# Designing a nanobody against RecX, round by round

The target is the regulatory protein RecX from a Chloroflexota bacterium.

Target sequence: MEHGFLGDQTFAEHYVRRRSRSLGPLAISAELAARGVDRETAERALERLDPHKQLLAAHRLADRLAGNTRYASYRELLHSVGAKLLRRGFPMNVARAVCEGVWRGTGDTPDP

Starting nanobody (both chains are numbered sequentially): EVQLVESGGGLVQAGGSLRLSCVASGIINNLISMAWYRQPPGNERDWVATILGSYKIYADSVKGRFTVSRDNAKNTLYLQMNSLEPEDTATYYCWDAKNKIWGQGTLVTVSS

The predicted pose of the binder on its target:
Amino acid sequence: MEHGFLGDQTFAEHYVRRRSRSLGPLAISAELAARGVDRETAERALERLDPHKQLLAAHRLADRLAGNTRYASYRELLHSVGAKLLRRGFPMNVARAVCEGVWRGTGDTPDP
Amino acid sequence: EVQLVESGGGLVQAGGSLRLSCVASGIINNLISMAWYRQPPGNERDWVATILGSYKIYADSVKGRFTVSRDNAKNTLYLQMNSLEPEDTATYYCWDAKNKIWGQGTLVTVSS
Repeated sequence: MEHGFLGDQTFAEHYVRRRSRSLGPLAISAELAARGVDRETAERALERLDPHKQLLAAHRLADRLAGNTRYASYRELLHSVGAKLLRRGFPMNVARAVCEGVWRGTGDTPDP
Repeated sequence: EVQLVESGGGLVQAGGSLRLSCVASGIINNLISMAWYRQPPGNERDWVATILGSYKIYADSVKGRFTVSRDNAKNTLYLQMNSLEPEDTATYYCWDAKNKIWGQGTLVTVSS
């Protein structure tokens, strides 16, 4: 079944806006491909991602994943929480920034 | 608990500069995930800039003109605004993502 009442570009843009609340662009791209959206249409839709909202979405997810866990080091937090952010399709620079924010927000001394 | 107090707003001619401050009052020294927003007259609150750990990101409309920074020793977030234009007229708010609190806002008016 094609997209019915919406063009591929309009569908892709709506899909990106909805899914970006919880996923990074790599995961959304894979989901669009699985739904039959061609690569160029998906790329154009992903260009509309708001980097601030994406950073907030990643930060919200990282807070949930860390929960009440006390990590012995920043490296341990990055390996655990950061890896999960990457699996959700967030880029490495976003995952690193978010993990740094979570680590410093715990009040623990950060690793140099 | 944290209360945020912005200052530094005022009337300035186009092309001018202002530096806004956002001071966290109280005993909590934890300004890791912070942002600036602005609300133009008659419009919704728009995102301006975010600082998270060591990363800084800006709305396209202010890139190259505005700089966000933080002084952790003073519990202060700054927004340096250069090359101001009338379109920058707004009430500017700081936001603390961790505690989910807003400041009261400071008015910036840029005249032609």

None of these binders has been made or assayed, so every structure and binding effect here is a prediction.

## 1. CDR1 and CDR2

Problem: The starting nanobody has no reliable pose, so its contacts are unknown. What happens with p.Asn30Tyr, p.Ile32Leu and p.Tyr55Arg?

Solution: The trio is expected to hurt. The model still cannot place the binder, leaving no contacts to explain why. The starting design remains the current lead.

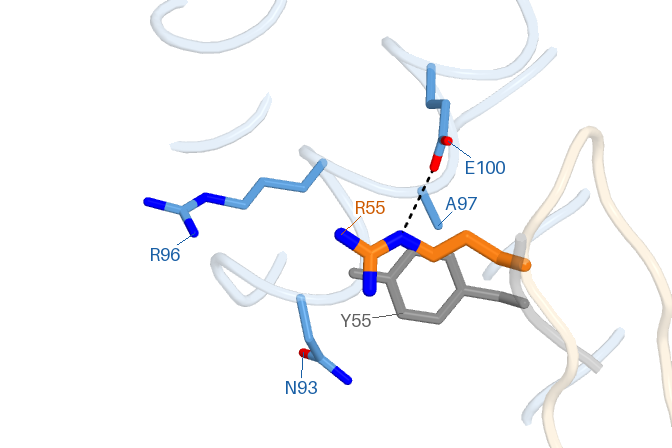
Binder mutation p.Tyr55Arg near target Asn93, Arg96 and Ala97, with the old side chain gray, the new one orange and target residues blue. Each close-up shows one of several predicted models, with close polar atoms joined by dashes; only those that persist from model to model count as bonds in the text.

## 2. Small polar side chains

Problem: Binder Ser33 and Tyr55 have no known partners yet. How do p.Ser33Asp and p.Tyr55Asn fare?

Solution: They come out behind in the prediction. The pose remains uncertain and offers no explanation, and both are dropped.

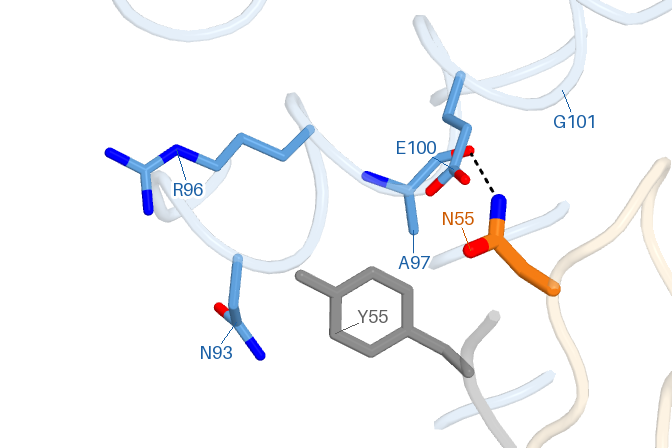
p.Tyr55Asn near target Asn93, Ala97 and Glu100.

## 3. An isomer and an acid

Problem: Binder Leu52 and Ser54, in CDR2, also lack defined contacts. What do p.Leu52Ile and p.Ser54Asp do?

Solution: The pair is computed to be strongly favorable and becomes the current lead. A credible pose appears, with binder Ile52 nestled against target Leu55, His59 and Val98. Binder Asp54 forms a salt bridge with target Arg104, though it also sits near the like-charged Glu100. A branched hydrocarbon on a largely nonpolar patch and an acid beside an arginine both make sense, but their contributions cannot be separated.

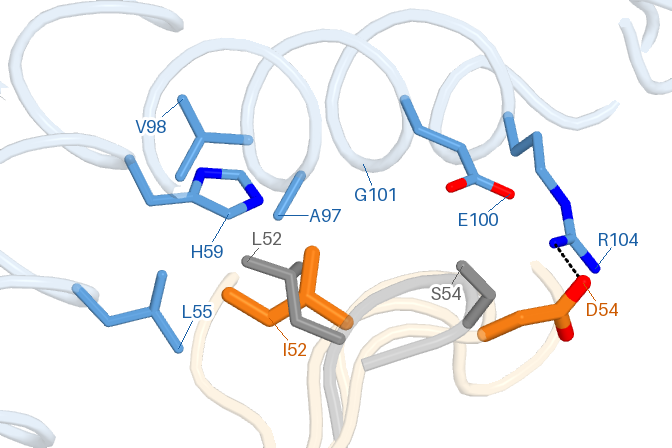
p.Leu52Ile and p.Ser54Asp with target Leu55, His59, Val98, Glu100 and Arg104.

## 4. Polarity in CDR2

Problem: Binder Ile52 covers target Leu55, His59 and Val98, while Gly53 grazes target Glu100 and Arg104. Binder Tyr55 rests on target Leu55 and Ala97 and hydrogen-bonds to Asn93. What follows from p.Ile52Thr, p.Gly53Asp and p.Tyr55Asn?

Solution: The variant falls far behind in the prediction, and the model can no longer place it. Smaller polar residues probably cover the nonpolar patch poorly, and the new acid may repel target Glu100.

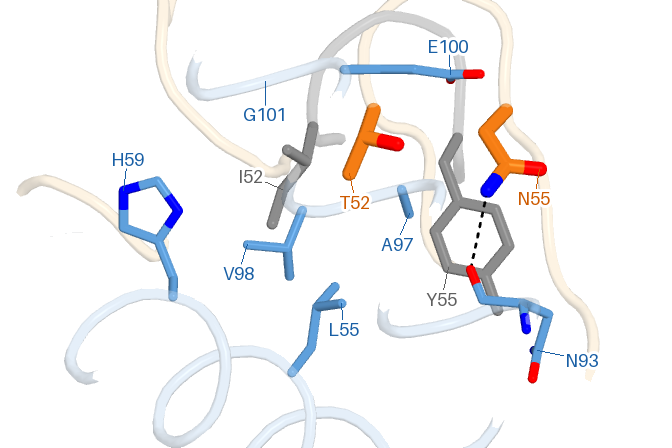
p.Ile52Thr and p.Tyr55Asn with target Leu55, His59, Asn93 and Val98.

## 5. Neighbors in CDR1

Problem: Binder Ile32 lies against target Gly101 and Arg104, and Ser33 touches and hydrogen-bonds to target His59. What is the effect of p.Ile32Trp with p.Ser33Asn?

Solution: This is expected to hurt badly, and no dependable pose survives. Enlarging adjacent side chains together may crowd the target helix, though neither can be blamed individually.

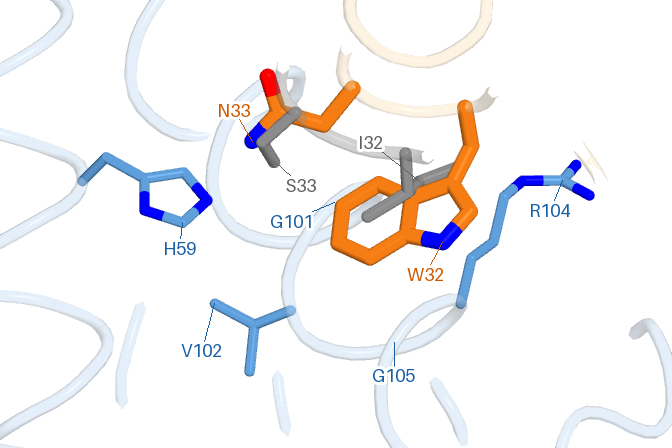
p.Ile32Trp and p.Ser33Asn with target His59, Gly101 and Arg104.

## 6. CDR2 and CDR3

Problem: Binder Thr50 touches and hydrogen-bonds to target His52, Tyr55 meets target Leu55, Ala97 and Asn93, and Lys98 bonds to the backbone of target Gly105. How do p.Thr50His, p.Tyr55Val and p.Lys98Tyr compare?

Solution: They are computed to be very unfavorable, and the pose becomes unreliable. Each replaces a hydrogen-bonding side chain with one of a different shape, so the loss may be cumulative.

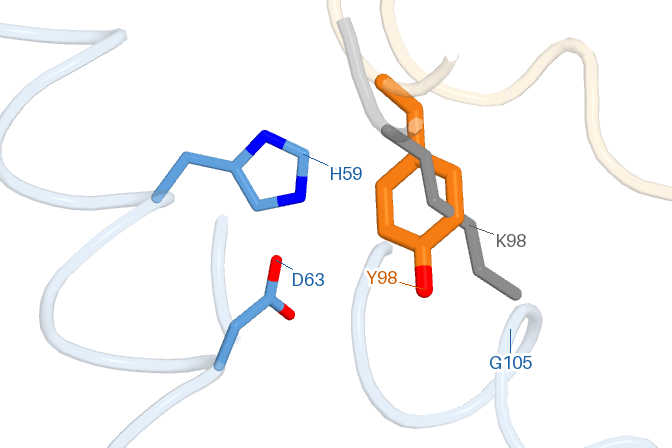
p.Lys98Tyr with target His59, Asp63 and Gly105.

## 7. Larger side chains in three loops

Problem: Binder Ile32 contacts target Gly101 and Arg104, Gly53 skims target Glu100 and Arg104, and binder Ala97 just reaches target Leu56. What comes of p.Ile32Trp, p.Gly53Ala and p.Ala97Ile?

Solution: The combination comes out ahead in the prediction and becomes the current lead. Binder Trp32 lies against target Arg104, Ala53 against target Glu100, and Ile97 against target Leu56 and His59. Binder Asn30 loses its hydrogen bond to the target's Arg104 backbone.

Turning glancing contacts into snug ones plausibly explains the gain, and tryptophan's broad ring suits an arginine. No single mutation earns the credit, but Trp32, also present in round 5, can evidently be accommodated.

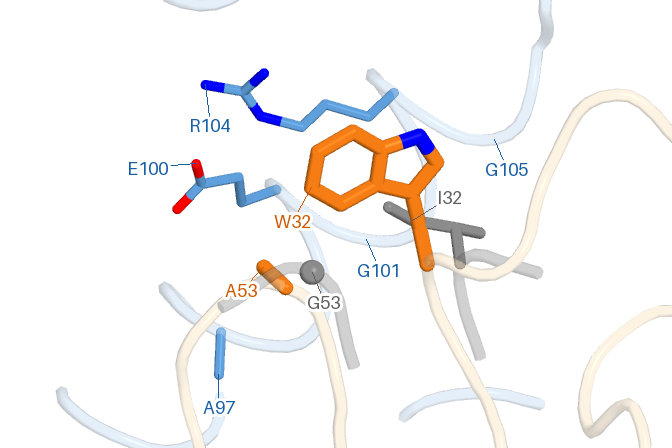
p.Ile32Trp and p.Gly53Ala with target Glu100, Gly101 and Arg104.

## 8. Aliphatic swaps in CDR2

Problem: Binder Ile52 sits on target Leu55, His59 and Val98, while Tyr55 touches target Leu55 and Ala97 and bonds to Asn93. What do p.Ile52Val and p.Tyr55Leu change?

Solution: The prediction is about even, so the current lead stays. Binder Val52 keeps the old partners and, along with Ala53, reaches target Ala97. The binder's new Leu55 gives up the hydrogen bond but touches target Leu55, Val94 and Ala97. Extra nonpolar contact may offset the missing bond.

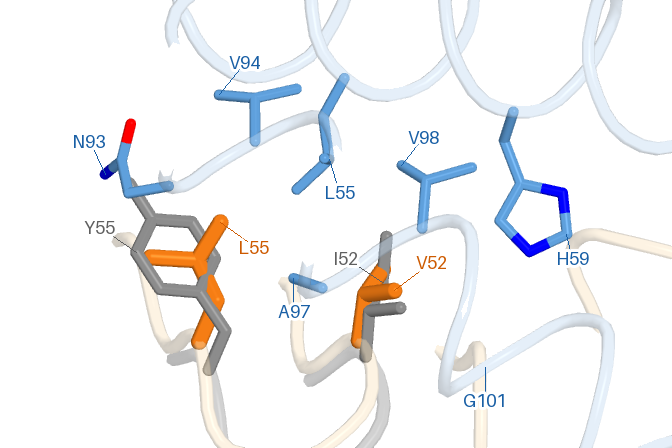
p.Ile52Val and p.Tyr55Leu with target Leu55, Val94, Ala97 and Val98.

## 9. A ring and a charge

Problem: Binder Trp32 leans on target Arg104, and Lys98 now only brushes target His59, Asp63 and Gly105. How do p.Trp32Tyr and p.Lys98Glu perform?

Solution: They are expected to hurt and are set aside. Binder Tyr32 still meets target Arg104, and Asp54 regains a salt bridge to it that the current lead lacks. Binder Glu98, however, grazes only target Asp63. Placing acid beside acid is a plausible cost, although the smaller ring could also matter.

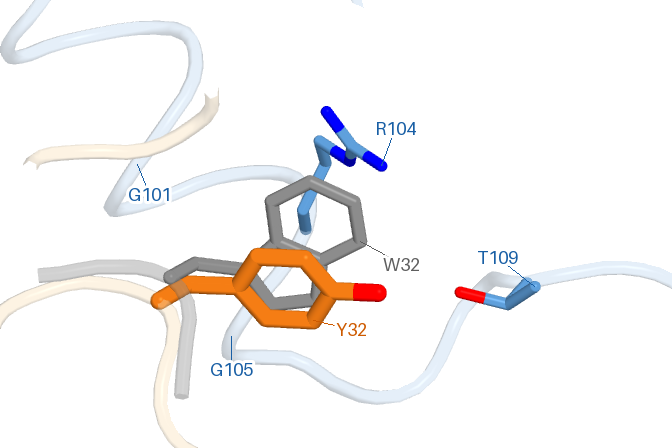
p.Trp32Tyr with target Gly101, Arg104 and Gly105.

## 10. CDR1 and CDR3

Problem: Binder Asn29 skims target Gly107, Ser33 bonds to target His59, and Lys98 lightly touches target His59, Asp63 and Gly105. What happens with p.Asn29Ala, p.Ser33Asn and p.Lys98Arg?

Solution: The computed effect is roughly neutral, and none is kept. Binder Ala29 has no lasting contact. Binder Asn33 retains the bond to target His59 and adds one to the Gly101 backbone. Binder Arg98 touches target His59 and Thr106, forms a salt bridge with Asp63 and bonds to the Gly105 backbone.

These polar links may only repay the cost of displacing water. Since Trp32 and Asn33 coexist here, crowding between them cannot fully explain round 5.

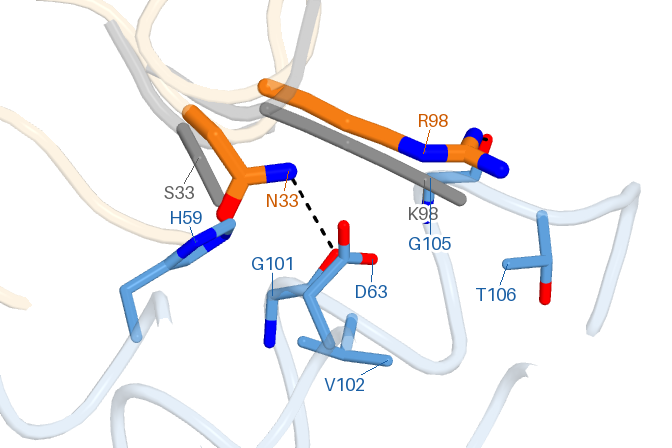
p.Lys98Arg and p.Ser33Asn with target His59, Asp63, Gly101 and Gly105.

## 11. Positions 32 and 52

Problem: Binder Trp32 rests on target Arg104, and Ile52 on target Leu55, His59 and Val98. Where do p.Trp32Glu and p.Ile52Val leave the design?

Solution: It comes out level in the prediction, leaving the current lead in place. Binder Glu32 and Asp54 both form salt bridges with target Arg104, which Ala53 now touches too. Binder Val52 keeps target Leu55 and His59 but loses Val98. Charge pairing seems able to substitute for the ring.

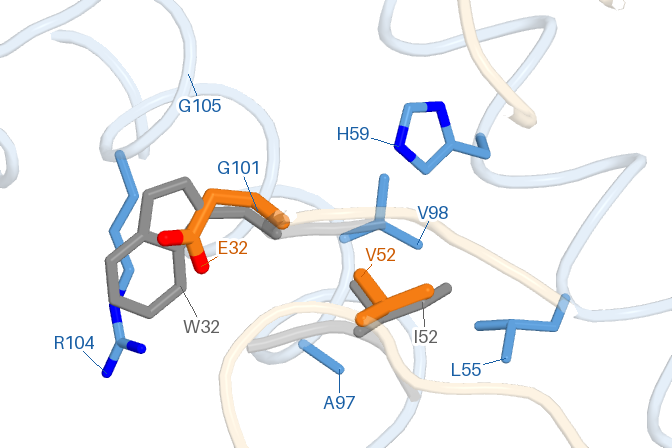
p.Ile52Val and p.Trp32Glu with target Leu55, His59, Val98 and Arg104.

## 12. Positions 29, 52 and 55

Problem: Binder Asn29 grazes target Gly107, while Ile52 and Tyr55 cover the patch around target Leu55. What if p.Asn29Ala joins p.Ile52Val and p.Tyr55Leu?

Solution: No real change is expected, and the current lead holds. The CDR2 contacts repeat those of round 8, and binder Ala29 has no steady partner. Because only position 29 distinguishes the two variants, its side chain appears to contribute little.

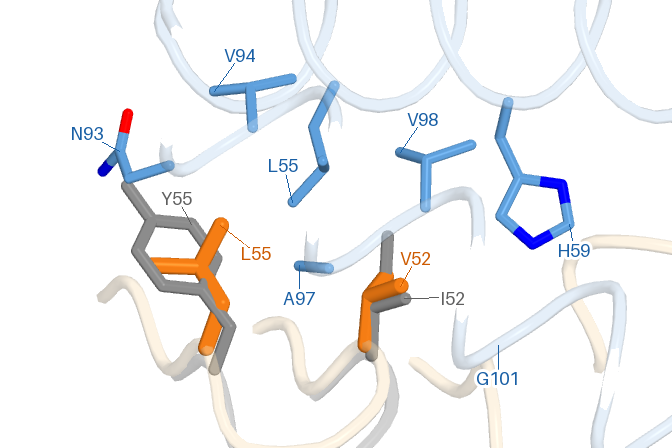
p.Ile52Val and p.Tyr55Leu with target Leu55, Asn93, Val94 and Ala97.

## 13. An acid and a base

Problem: Binder Trp32 contacts target Arg104, and Ala53 contacts target Glu100. What do p.Trp32Glu and p.Ala53Arg bring?

Solution: The pair is computed to be highly unfavorable, with no trustworthy pose. Binder Glu32 was tolerated in round 11, so suspicion falls on Arg53. It could in principle pair with target Glu100, but may be too bulky here and may repel target Arg104.

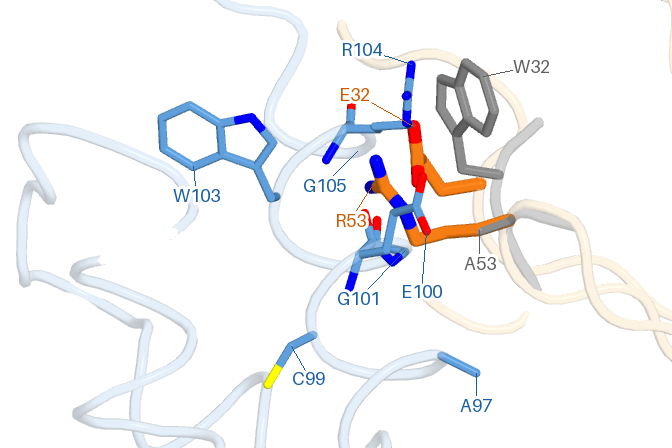
p.Ala53Arg and p.Trp32Glu laid onto the earlier design's pose, with target Glu100, Trp103 and Arg104.

## 14. Close chemical relatives

Problem: Binder Ser33 bonds to target His59, Ala53 touches target Glu100, and Ile97 meets target Leu56 and His59. How do p.Ser33Thr, p.Ala53Ser and p.Ile97Leu fare?

Solution: The set comes out behind in the prediction. Binder Thr33 touches target His59 and Gly101 but loses the hydrogen bond. Binder Ser53 gains bonds to target Glu100 and Arg104, and Leu97 keeps the old partners. Farther away, binder Tyr37 and Thr50 no longer press against target His52. Loosening around the two histidines may outweigh the new bonds.

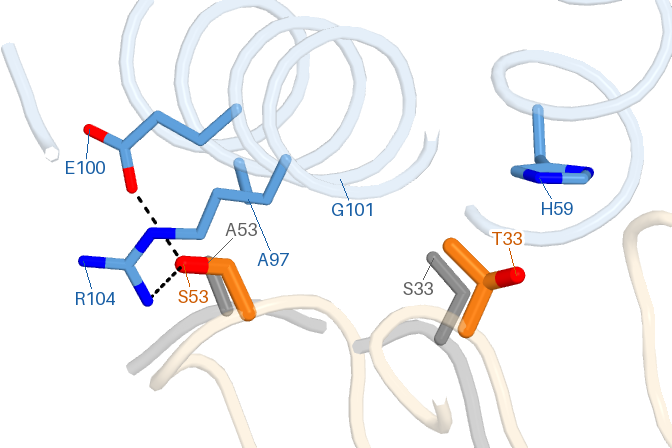
p.Ala53Ser and p.Ser33Thr with target His59, Glu100 and Arg104.

## 15. Two rings in CDR2

Problem: Binder Ile52 spans target Leu55, His59 and Val98, and Tyr55 engages target Leu55, Ala97 and Asn93. What results from p.Ile52Pro and p.Tyr55Phe?

Solution: These are expected to hurt considerably. Binder Pro52 retains only target Leu55, while Phe55 touches target Asn93 and Ala97 without a hydrogen bond. Binder Ala53 shifts from target Glu100 to Ala97, and Ile57 loses target Leu55. Leucine managed without that bond in round 8, so proline distorting the loop is the likelier cause.

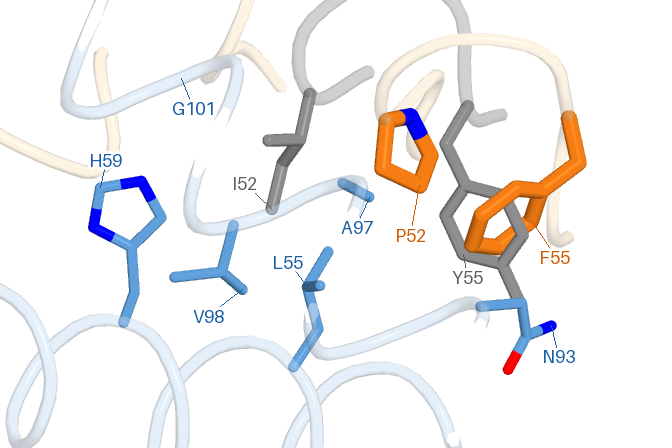
p.Tyr55Phe and p.Ile52Pro with target Leu55, His59, Asn93 and Ala97.

## 16. Positions 50 and 95

Problem: Binder Thr50 bonds to target His52, and Trp95 in CDR3 lies against target Leu56. What do p.Thr50Arg and p.Trp95Tyr do?

Solution: The prediction puts them far behind, and the binder loses its defined pose. Arginine may not fit where the compact threonine sat, and tyrosine offers the target leucine less nonpolar surface.

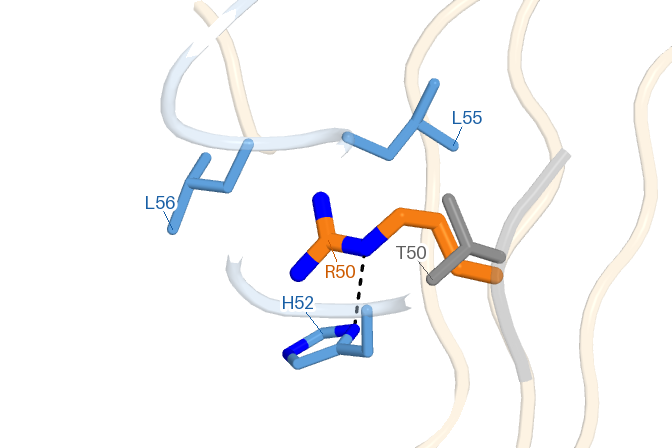
p.Thr50Arg with target His52, Leu55 and Leu56.

## 17. Two bases and an aromatic

Problem: Binder Ser33 bonds to target His59, Tyr55 meets target Leu55, Ala97 and Asn93, and Ile57 rests against target Pro51, His52 and Leu55. How do p.Ser33Lys, p.Tyr55Arg and p.Ile57Tyr compare?

Solution: They are computed to be sharply unfavorable, and no convincing pose emerges. Long charged side chains probably suit these histidine and nonpolar contacts poorly, and the bulkier Tyr57 may add crowding.

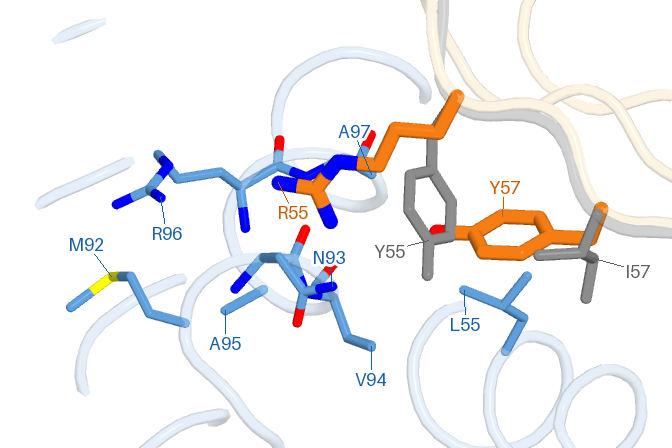
p.Tyr55Arg and p.Ile57Tyr laid onto the earlier design's pose, with target Leu55, Asn93 and Ala97.

## 18. Along CDR2

Problem: Binder Thr50 bonds to target His52, Ile52 covers target Leu55, His59 and Val98, and Ile57 touches target Pro51, His52 and Leu55. What follows from p.Thr50Val, p.Ile52Met and p.Ile57Gly?

Solution: The trio is expected to hurt substantially. Binder Val50 still touches target His52 but cannot hydrogen-bond through its side chain, and Gly57 makes no lasting contact. Binder Met52 keeps the old partners and adds target Ala97. Binder Asp54 no longer sits close to target Glu100, and Tyr55 loses its bond to target Asn93. The losses at positions 50 and 57 are the likeliest explanation.

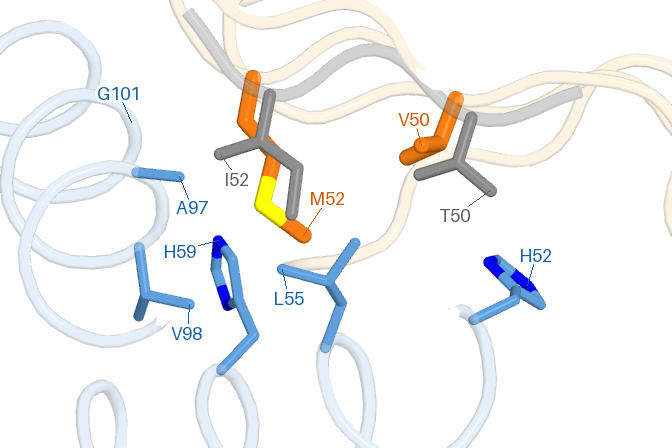
p.Ile52Met and p.Thr50Val with target His52, Leu55, His59 and Val98.

## What this target wants

The best design is the round 7 lead, carrying p.Ile32Trp, p.Leu52Ile, p.Gly53Ala, p.Ser54Asp and p.Ala97Ile. It comes out far ahead of the start in the prediction, with a confidently modelled interface.

Final sequence: EVQLVESGGGLVQAGGSLRLSCVASGIINNLWSMAWYRQPPGNERDWVATIIADYKIYADSVKGRFTVSRDNAKNTLYLQMNSLEPEDTATYYCWDIKNKIWGQGTLVTVSS

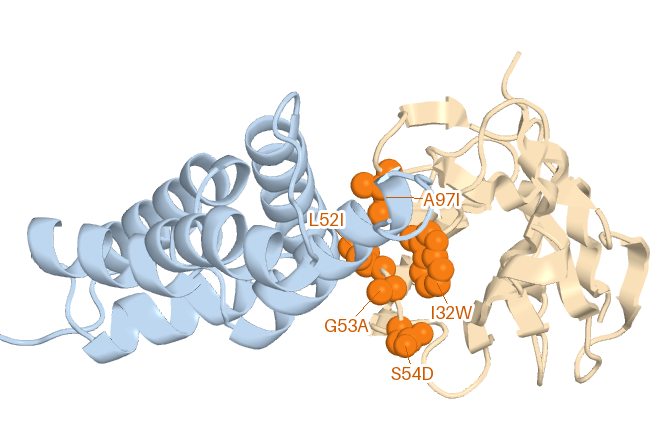
The final complex, with the target pale blue, the binder pale orange and side chains that differ from the start as orange spheres.

The predictions favor nonpolar cover for the target's helices around Leu55, Leu56 and Val98. Binder Ile52, Tyr55, Ile57, Trp95 and Ile97 supply it, and valine at 52 with leucine at 55 does about as well.

They also favor hydrogen bonds to the target's histidines, with binder Thr50 and framework residues Tyr37 and Trp47 meeting His52, and Ser33 meeting His59. Target Arg104 accepts tryptophan or glutamate at binder position 32, ideally with a small alanine at 53. Binder Asp54 arrived with the largest predicted gain, but ends up near target Glu100 without its salt bridge, so its own value is uncertain. Binder Asn30 bonds to the target's Gly105 backbone, while Asn29 seems dispensable.

Because mutations came in groups, the cautions are inferences. The predictions disfavor bulky residues at binder positions 50 and 53, proline or threonine at 52, small or charged residues at 55, glycine at 57, and an acid at 98 facing target Asp63. Extra polar contacts are not enough to guarantee a predicted gain, especially when the fit around the target's histidines suffers.